The target is the addiction module toxin RelE from Bacteroidales.

Target sequence: MNLEFVPSDYFATELKKLAKRYRGLADDYEVFLDSLKENPLQGTEIAPNIRKIRMPITAKGRGKSGGARVITYNAIVAEQEGKIYLLLIYDKADASNVKMNVVKQIVKDLGL

Starting nanobody (numbered sequentially along the chain): EVKLVESGGGLVQPGGSLRLSCAASGFTFSGAQMAWYRQTPGKQRDLVADIFTKSLIEYGDSVKGRFTISRDNTKNTVYLQMNSLKPEDTAVYYCTATGPPDDGSEETVESWGQGTQVTVSS

All structures and outcomes described here are computed predictions, and none rests on a binding measurement.

Trial 1 makes L56F in the binder's CDR2, where Leu56 rests against target Pro7, Ala12, Leu15 and Lys16. Carrying L56F, the binder is predicted to attach less firmly than the starting design, which serves as the baseline. No reliable pose emerges, but the rigid ring may fit this largely nonpolar patch less well than leucine.

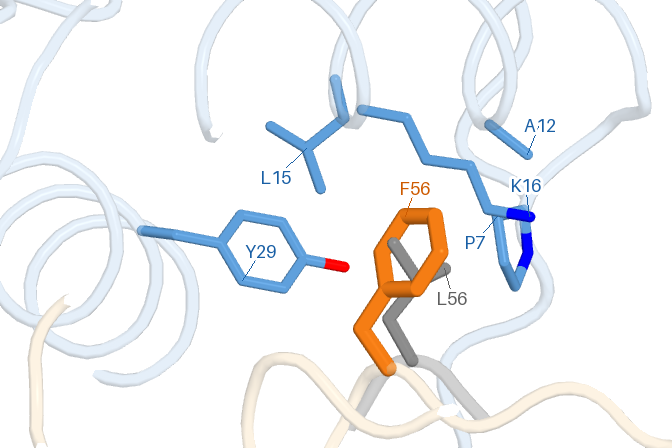
L56F beside target Pro7, Ala12, Leu15 and Lys16, with the old side chain gray, the new one orange and target residues blue. Dashes in these pictures mark polar contacts in a single prediction; the text goes by what most predictions agree on, which may be fewer bonds.

Trial 2 combines L56F with S55M. Binder Ser55 lies against target Tyr29, makes a backbone hydrogen bond with it, and also hydrogen-bonds to target Glu30. The modelled complex appears much less stable than the baseline. Its geometry is uncertain, but the drop exceeds that of L56F alone, suggesting that methionine adds a penalty.

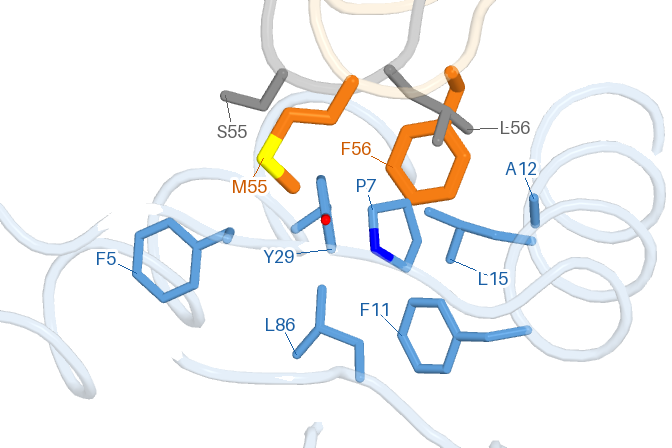
S55M and L56F near target Phe5, Pro7, Leu15 and Tyr29.

Trial 3 pairs K54R with S55G, altering the lysine that forms a salt bridge with target Glu30 and the serine bonded to the same residue. This variant is expected to be far less able to bind. The new contacts cannot be assigned. Arginine keeps the charge, whereas glycine loses the hydroxyl and loosens the backbone, but either mutation could be responsible.

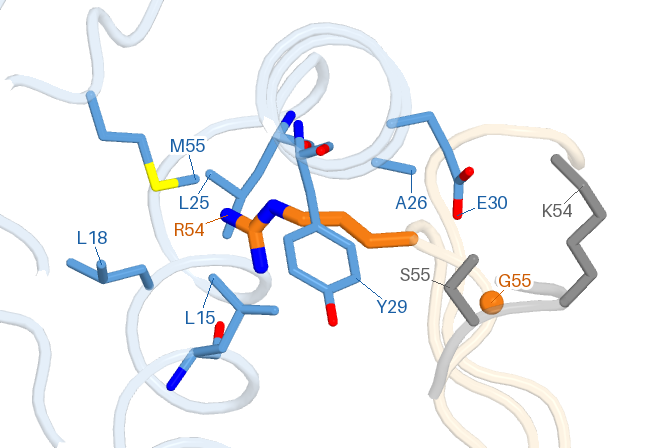
K54R and S55G laid onto the baseline pose, near target Tyr29 and Glu30.

Trial 4 joins K54T to L56F, changing the binder's salt bridge to target Glu30 and its contact with the patch around target Leu15. Predicted binding deteriorates sharply. No dependable structure results, though loss of the positive charge may explain why the pair fares worse than L56F alone.

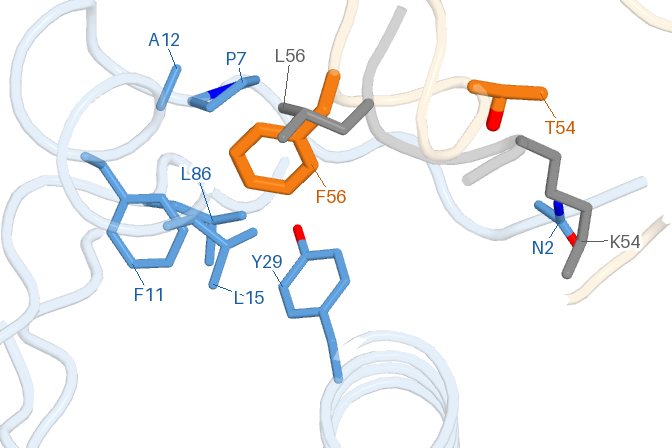
K54T and L56F with target Pro7, Ala12, Leu15 and Tyr29.

Trial 5 introduces Q33P in CDR1, where Gln33 leans on target Lys16. The mutation is computed to destabilize the complex. The binder cannot be placed with confidence; proline lacks an amide hydrogen and restricts the backbone, so it may distort the local fold.

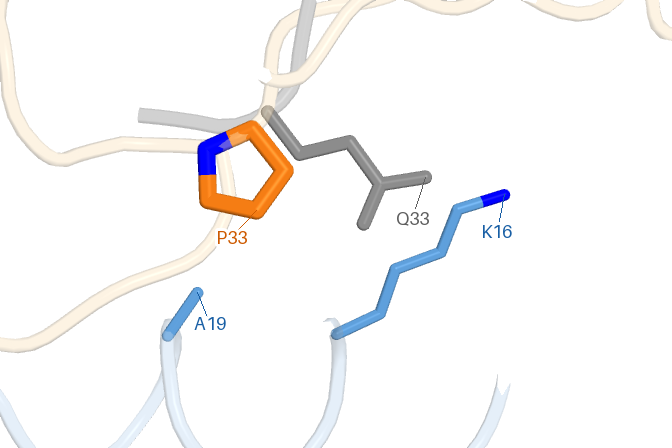
Q33P beside target Lys16 and Ala19.

Trial 6 makes T28Q and L56N. Binder Thr28 has no persistent target contact, while Leu56 covers the patch around target Ala12 and Leu15. With both mutations, the binder is expected to attach far less firmly. The pose is unresolved, and a polar amide on a nonpolar surface is the likelier cause, although L56N is not tested alone.

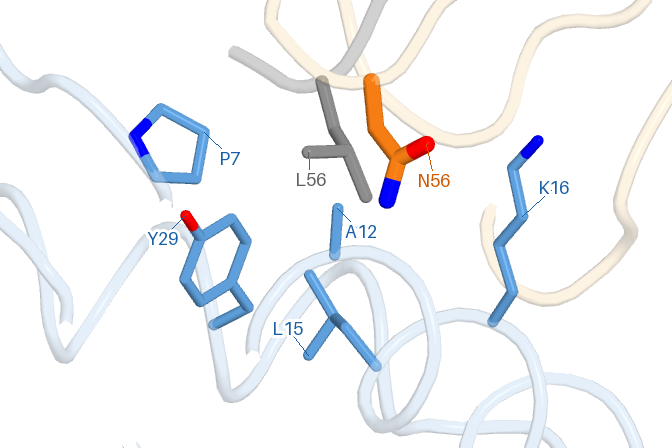
L56N among target Pro7, Ala12, Leu15 and Lys16.

Trial 7 tests S55T, adding a methyl group to the serine that engages target Tyr29 and Glu30. The predicted complex appears less stable than the baseline. No trustworthy contacts are available, but because the hydroxyl survives, the added branch probably causes crowding.

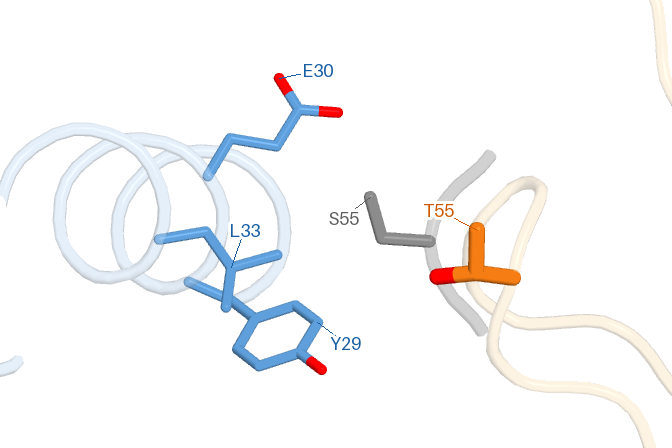
S55T beside target Tyr29, Glu30 and Leu33.

Trial 8 makes L56V, shortening the side chain that reaches target Pro7, Ala12, Leu15 and Lys16. The variant is predicted to be less able to bind. Its placement is uncertain, but valine is also hydrophobic, so reach and shape seem to matter here.

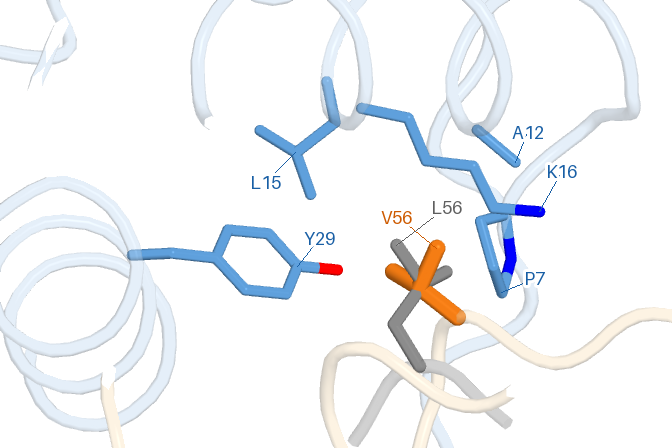
L56V among target Pro7, Ala12, Leu15 and Lys16.

Trial 9 combines G31E and S55I. Binder Gly31 only grazes target Ala19 and Arg23, whereas Ser55 bonds to target Tyr29 and Glu30. Computed binding deteriorates greatly. The model settles on no clear pose. A branched residue without a hydroxyl plausibly suits position 55 poorly, though G31E may contribute.

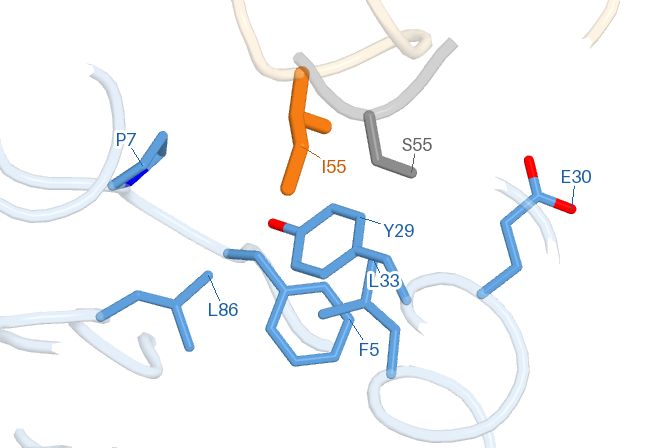
S55I near target Pro7, Tyr29, Glu30 and Leu33.

Trial 10 introduces S55E at the serine that hydrogen-bonds to target Glu30. The predicted outcome is a strongly destabilized complex. The new contacts are unknown, but a longer, negative side chain next to that target carboxylate would invite both crowding and repulsion.

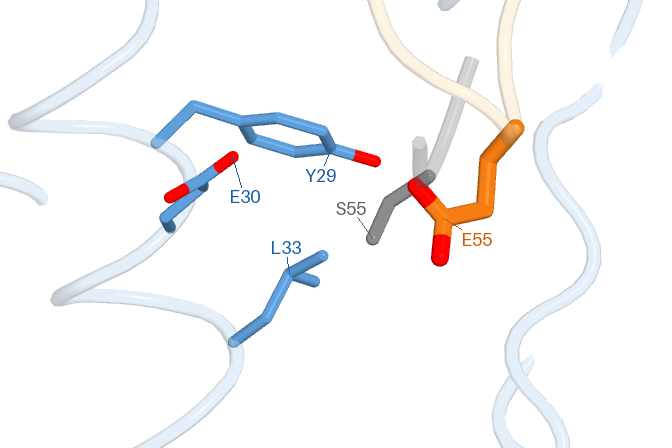
S55E beside target Tyr29, Glu30 and Leu33.

Trial 11 makes F52H in CDR2, where Phe52 sits on target Leu15, Ala19, Leu25 and Ala26. Carrying F52H, the binder is predicted to attach much less firmly. No convincing pose is found; the smaller, more polar imidazole presumably makes a poor partner for these aliphatic residues.

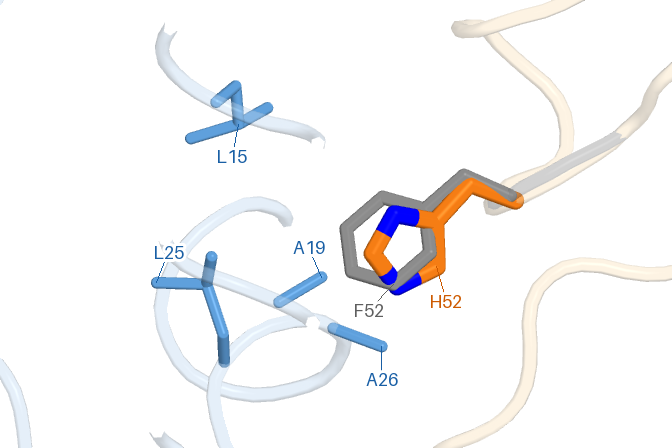
F52H laid onto the baseline pose, with target Leu15, Ala19, Leu25 and Ala26.

Trial 12 introduces D103E in CDR3, where Asp103 has no lasting contact with the target. The modelled complex appears far more stable, and this variant becomes the baseline. Glu103 brushes target Arg23 and Gly63, while binder Pro100 gains contact with target Tyr22 and binder Thr108 leaves target Lys20. The extra methylene may bring the acid nearer the arginine and let the loop resettle, although such light contacts do not fully explain so large a gain.

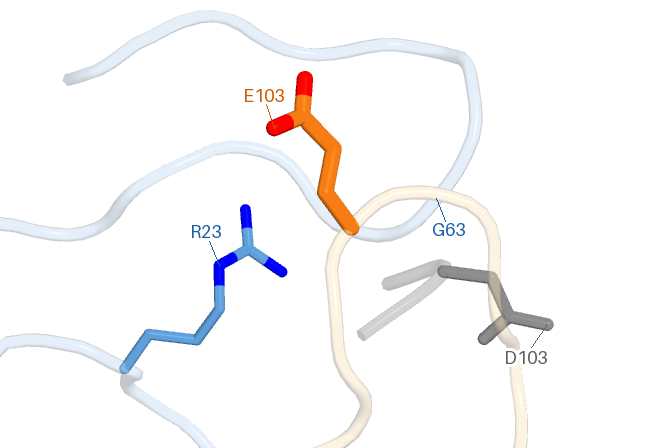
D103E beside target Arg23 and Gly63.

Trial 13 tests F52W on the new baseline, enlarging the ring that covers target Leu15, Ala19, Leu25 and Ala26. The variant is expected to be much less able to bind. It yields no reliable structure. Taken with F52H, the result suggests that this surface needs both the size and the nonpolar character of phenylalanine.

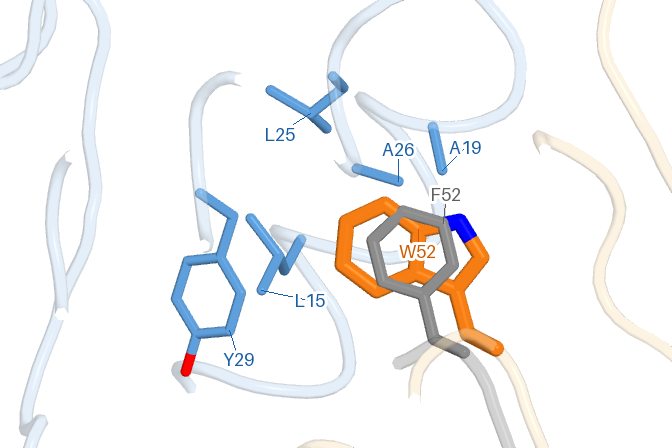
F52W among target Leu15, Ala19, Leu25, Ala26 and Tyr29.

Trial 14 makes T53S in CDR2. Thr53 touches target Ala26 and Glu30 and hydrogen-bonds to the latter. Predicted binding deteriorates. Ser53 keeps the hydrogen bond but loses Ala26. Nearby, binder Lys54 still touches target Glu30 but without its salt bridge, binder Ser55 shifts its backbone bond from target Tyr29 to Glu30, and binder Leu56 leaves target Lys16. The threonine methyl therefore seems to help seat the whole loop.

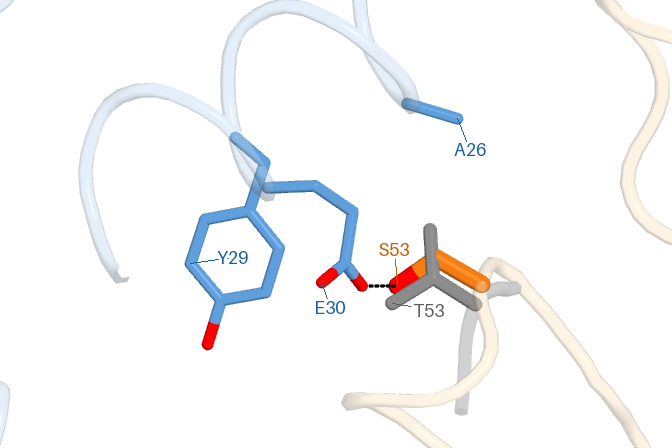
T53S beside target Ala26, Tyr29 and Glu30.

Trial 15 introduces P100D in CDR3, where Pro100 nestles against target Lys20, Tyr22 and Arg23. The mutation is computed to destabilize the complex severely. The resulting pose is uncertain. An acid might seem suited to these basic neighbours, but proline's ring packing and backbone rigidity probably matter more.

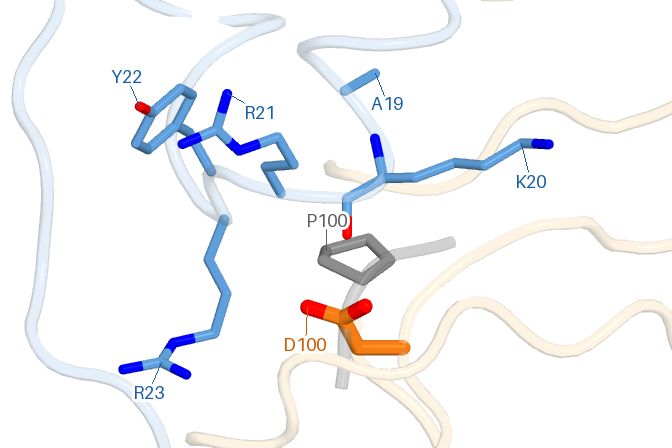
P100D laid onto the baseline pose, near target Lys20, Tyr22 and Arg23.

Trial 16 combines Q33I and E106D. Binder Gln33 contacts target Lys16, and binder Glu106 only skims target Arg62. Carrying both, the binder is predicted to attach more firmly, and the pair joins D103E in the baseline. Ile33 keeps Lys16 and adds target Ala19, while Asp106 makes no consistent contact. Broader nonpolar packing at position 33 is a plausible reason, but neither mutation is tested alone.

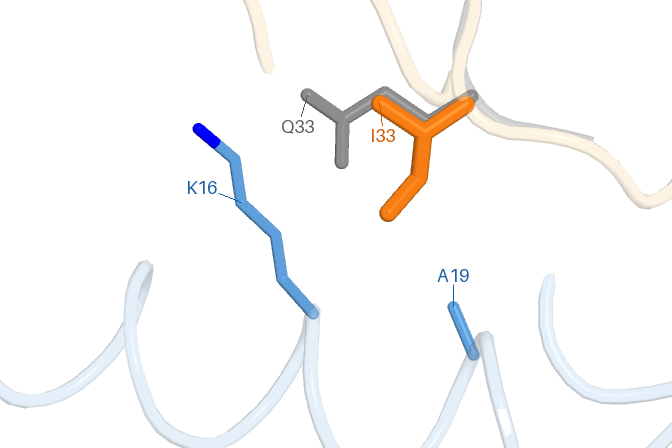
Q33I beside target Lys16 and Ala19.

Trial 17 pairs S55T with the reversion E103D. In the baseline, Ser55 bonds to target Tyr29 and Glu30, and Glu103 lightly touches target Arg23, Gly63 and Lys64. The modelled complex appears far less stable than the baseline. Thr55 loses both hydrogen bonds and merely grazes target Pro7, Tyr29 and Leu33, while Asp103 brushes target Arg23 and Arg62. Binder Thr53 moves from target Ala26 and Glu30 to Tyr29, and binder Ile33 and Thr108 pick up target Lys20. Both mutations probably contribute, since threonine at 55 and aspartate at 103 are each disfavored in single comparisons.

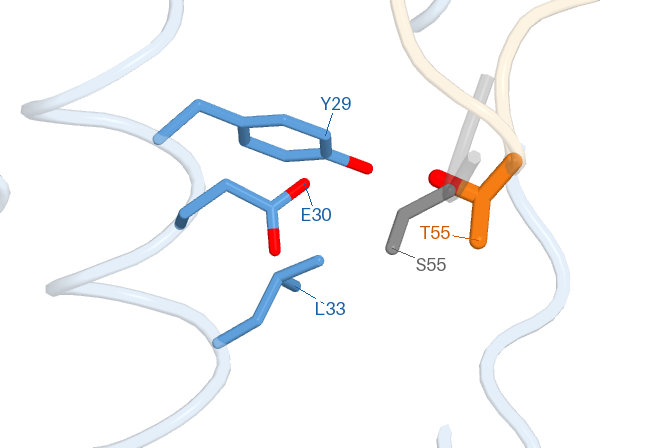
S55T, in the variant also carrying E103D, beside target Tyr29, Glu30 and Leu33.

The best design is that of trial 16, carrying Q33I, D103E and E106D. It is predicted to bind far better than the start, and its interface is modelled with moderate confidence.

Final sequence: EVKLVESGGGLVQPGGSLRLSCAASGFTFSGAIMAWYRQTPGKQRDLVADIFTKSLIEYGDSVKGRFTISRDNTKNTVYLQMNSLKPEDTAVYYCTATGPPDEGSDETVESWGQGTQVTVSS

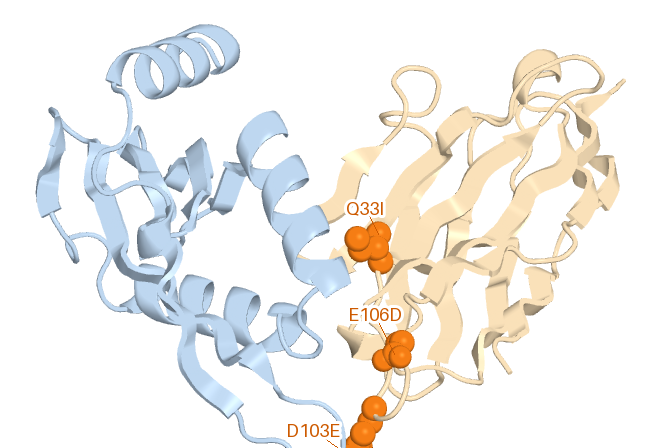
The final complex, with the target pale blue, the binder pale orange and side chains that differ from the start as orange spheres.

The predictions favor a binder whose CDR2 closely matches the target's helical face. Binder Phe52 covers target Leu15, Ala19, Leu25 and Ala26, and binder Leu56 covers target Pro7, Ala12, Leu15, Lys16 and Tyr29. Between them, binder Thr53 and Ser55 supply hydrogen bonds to target Glu30, with a methyl preferred at 53 and disfavored at 55. Complementary charges flank this core: binder Lys54 pairs with target Glu30, and binder Asp50 and Glu58 pair with target Lys16, although Glu58 also lies near the like charge of target Asp9.

Outside CDR2, the predictions favor proline at binder position 100 against target Lys20, Tyr22 and Arg23, with binder Thr98 also on Lys20, and glutamate over aspartate at 103. Isoleucine at 33 is favored in combination with Asp106. They argue against larger, smaller or more polar side chains at 52 and 56, added bulk or negative charge at 55, proline at 33, aspartate at 100 and, less certainly, loss of the positive charge at 54.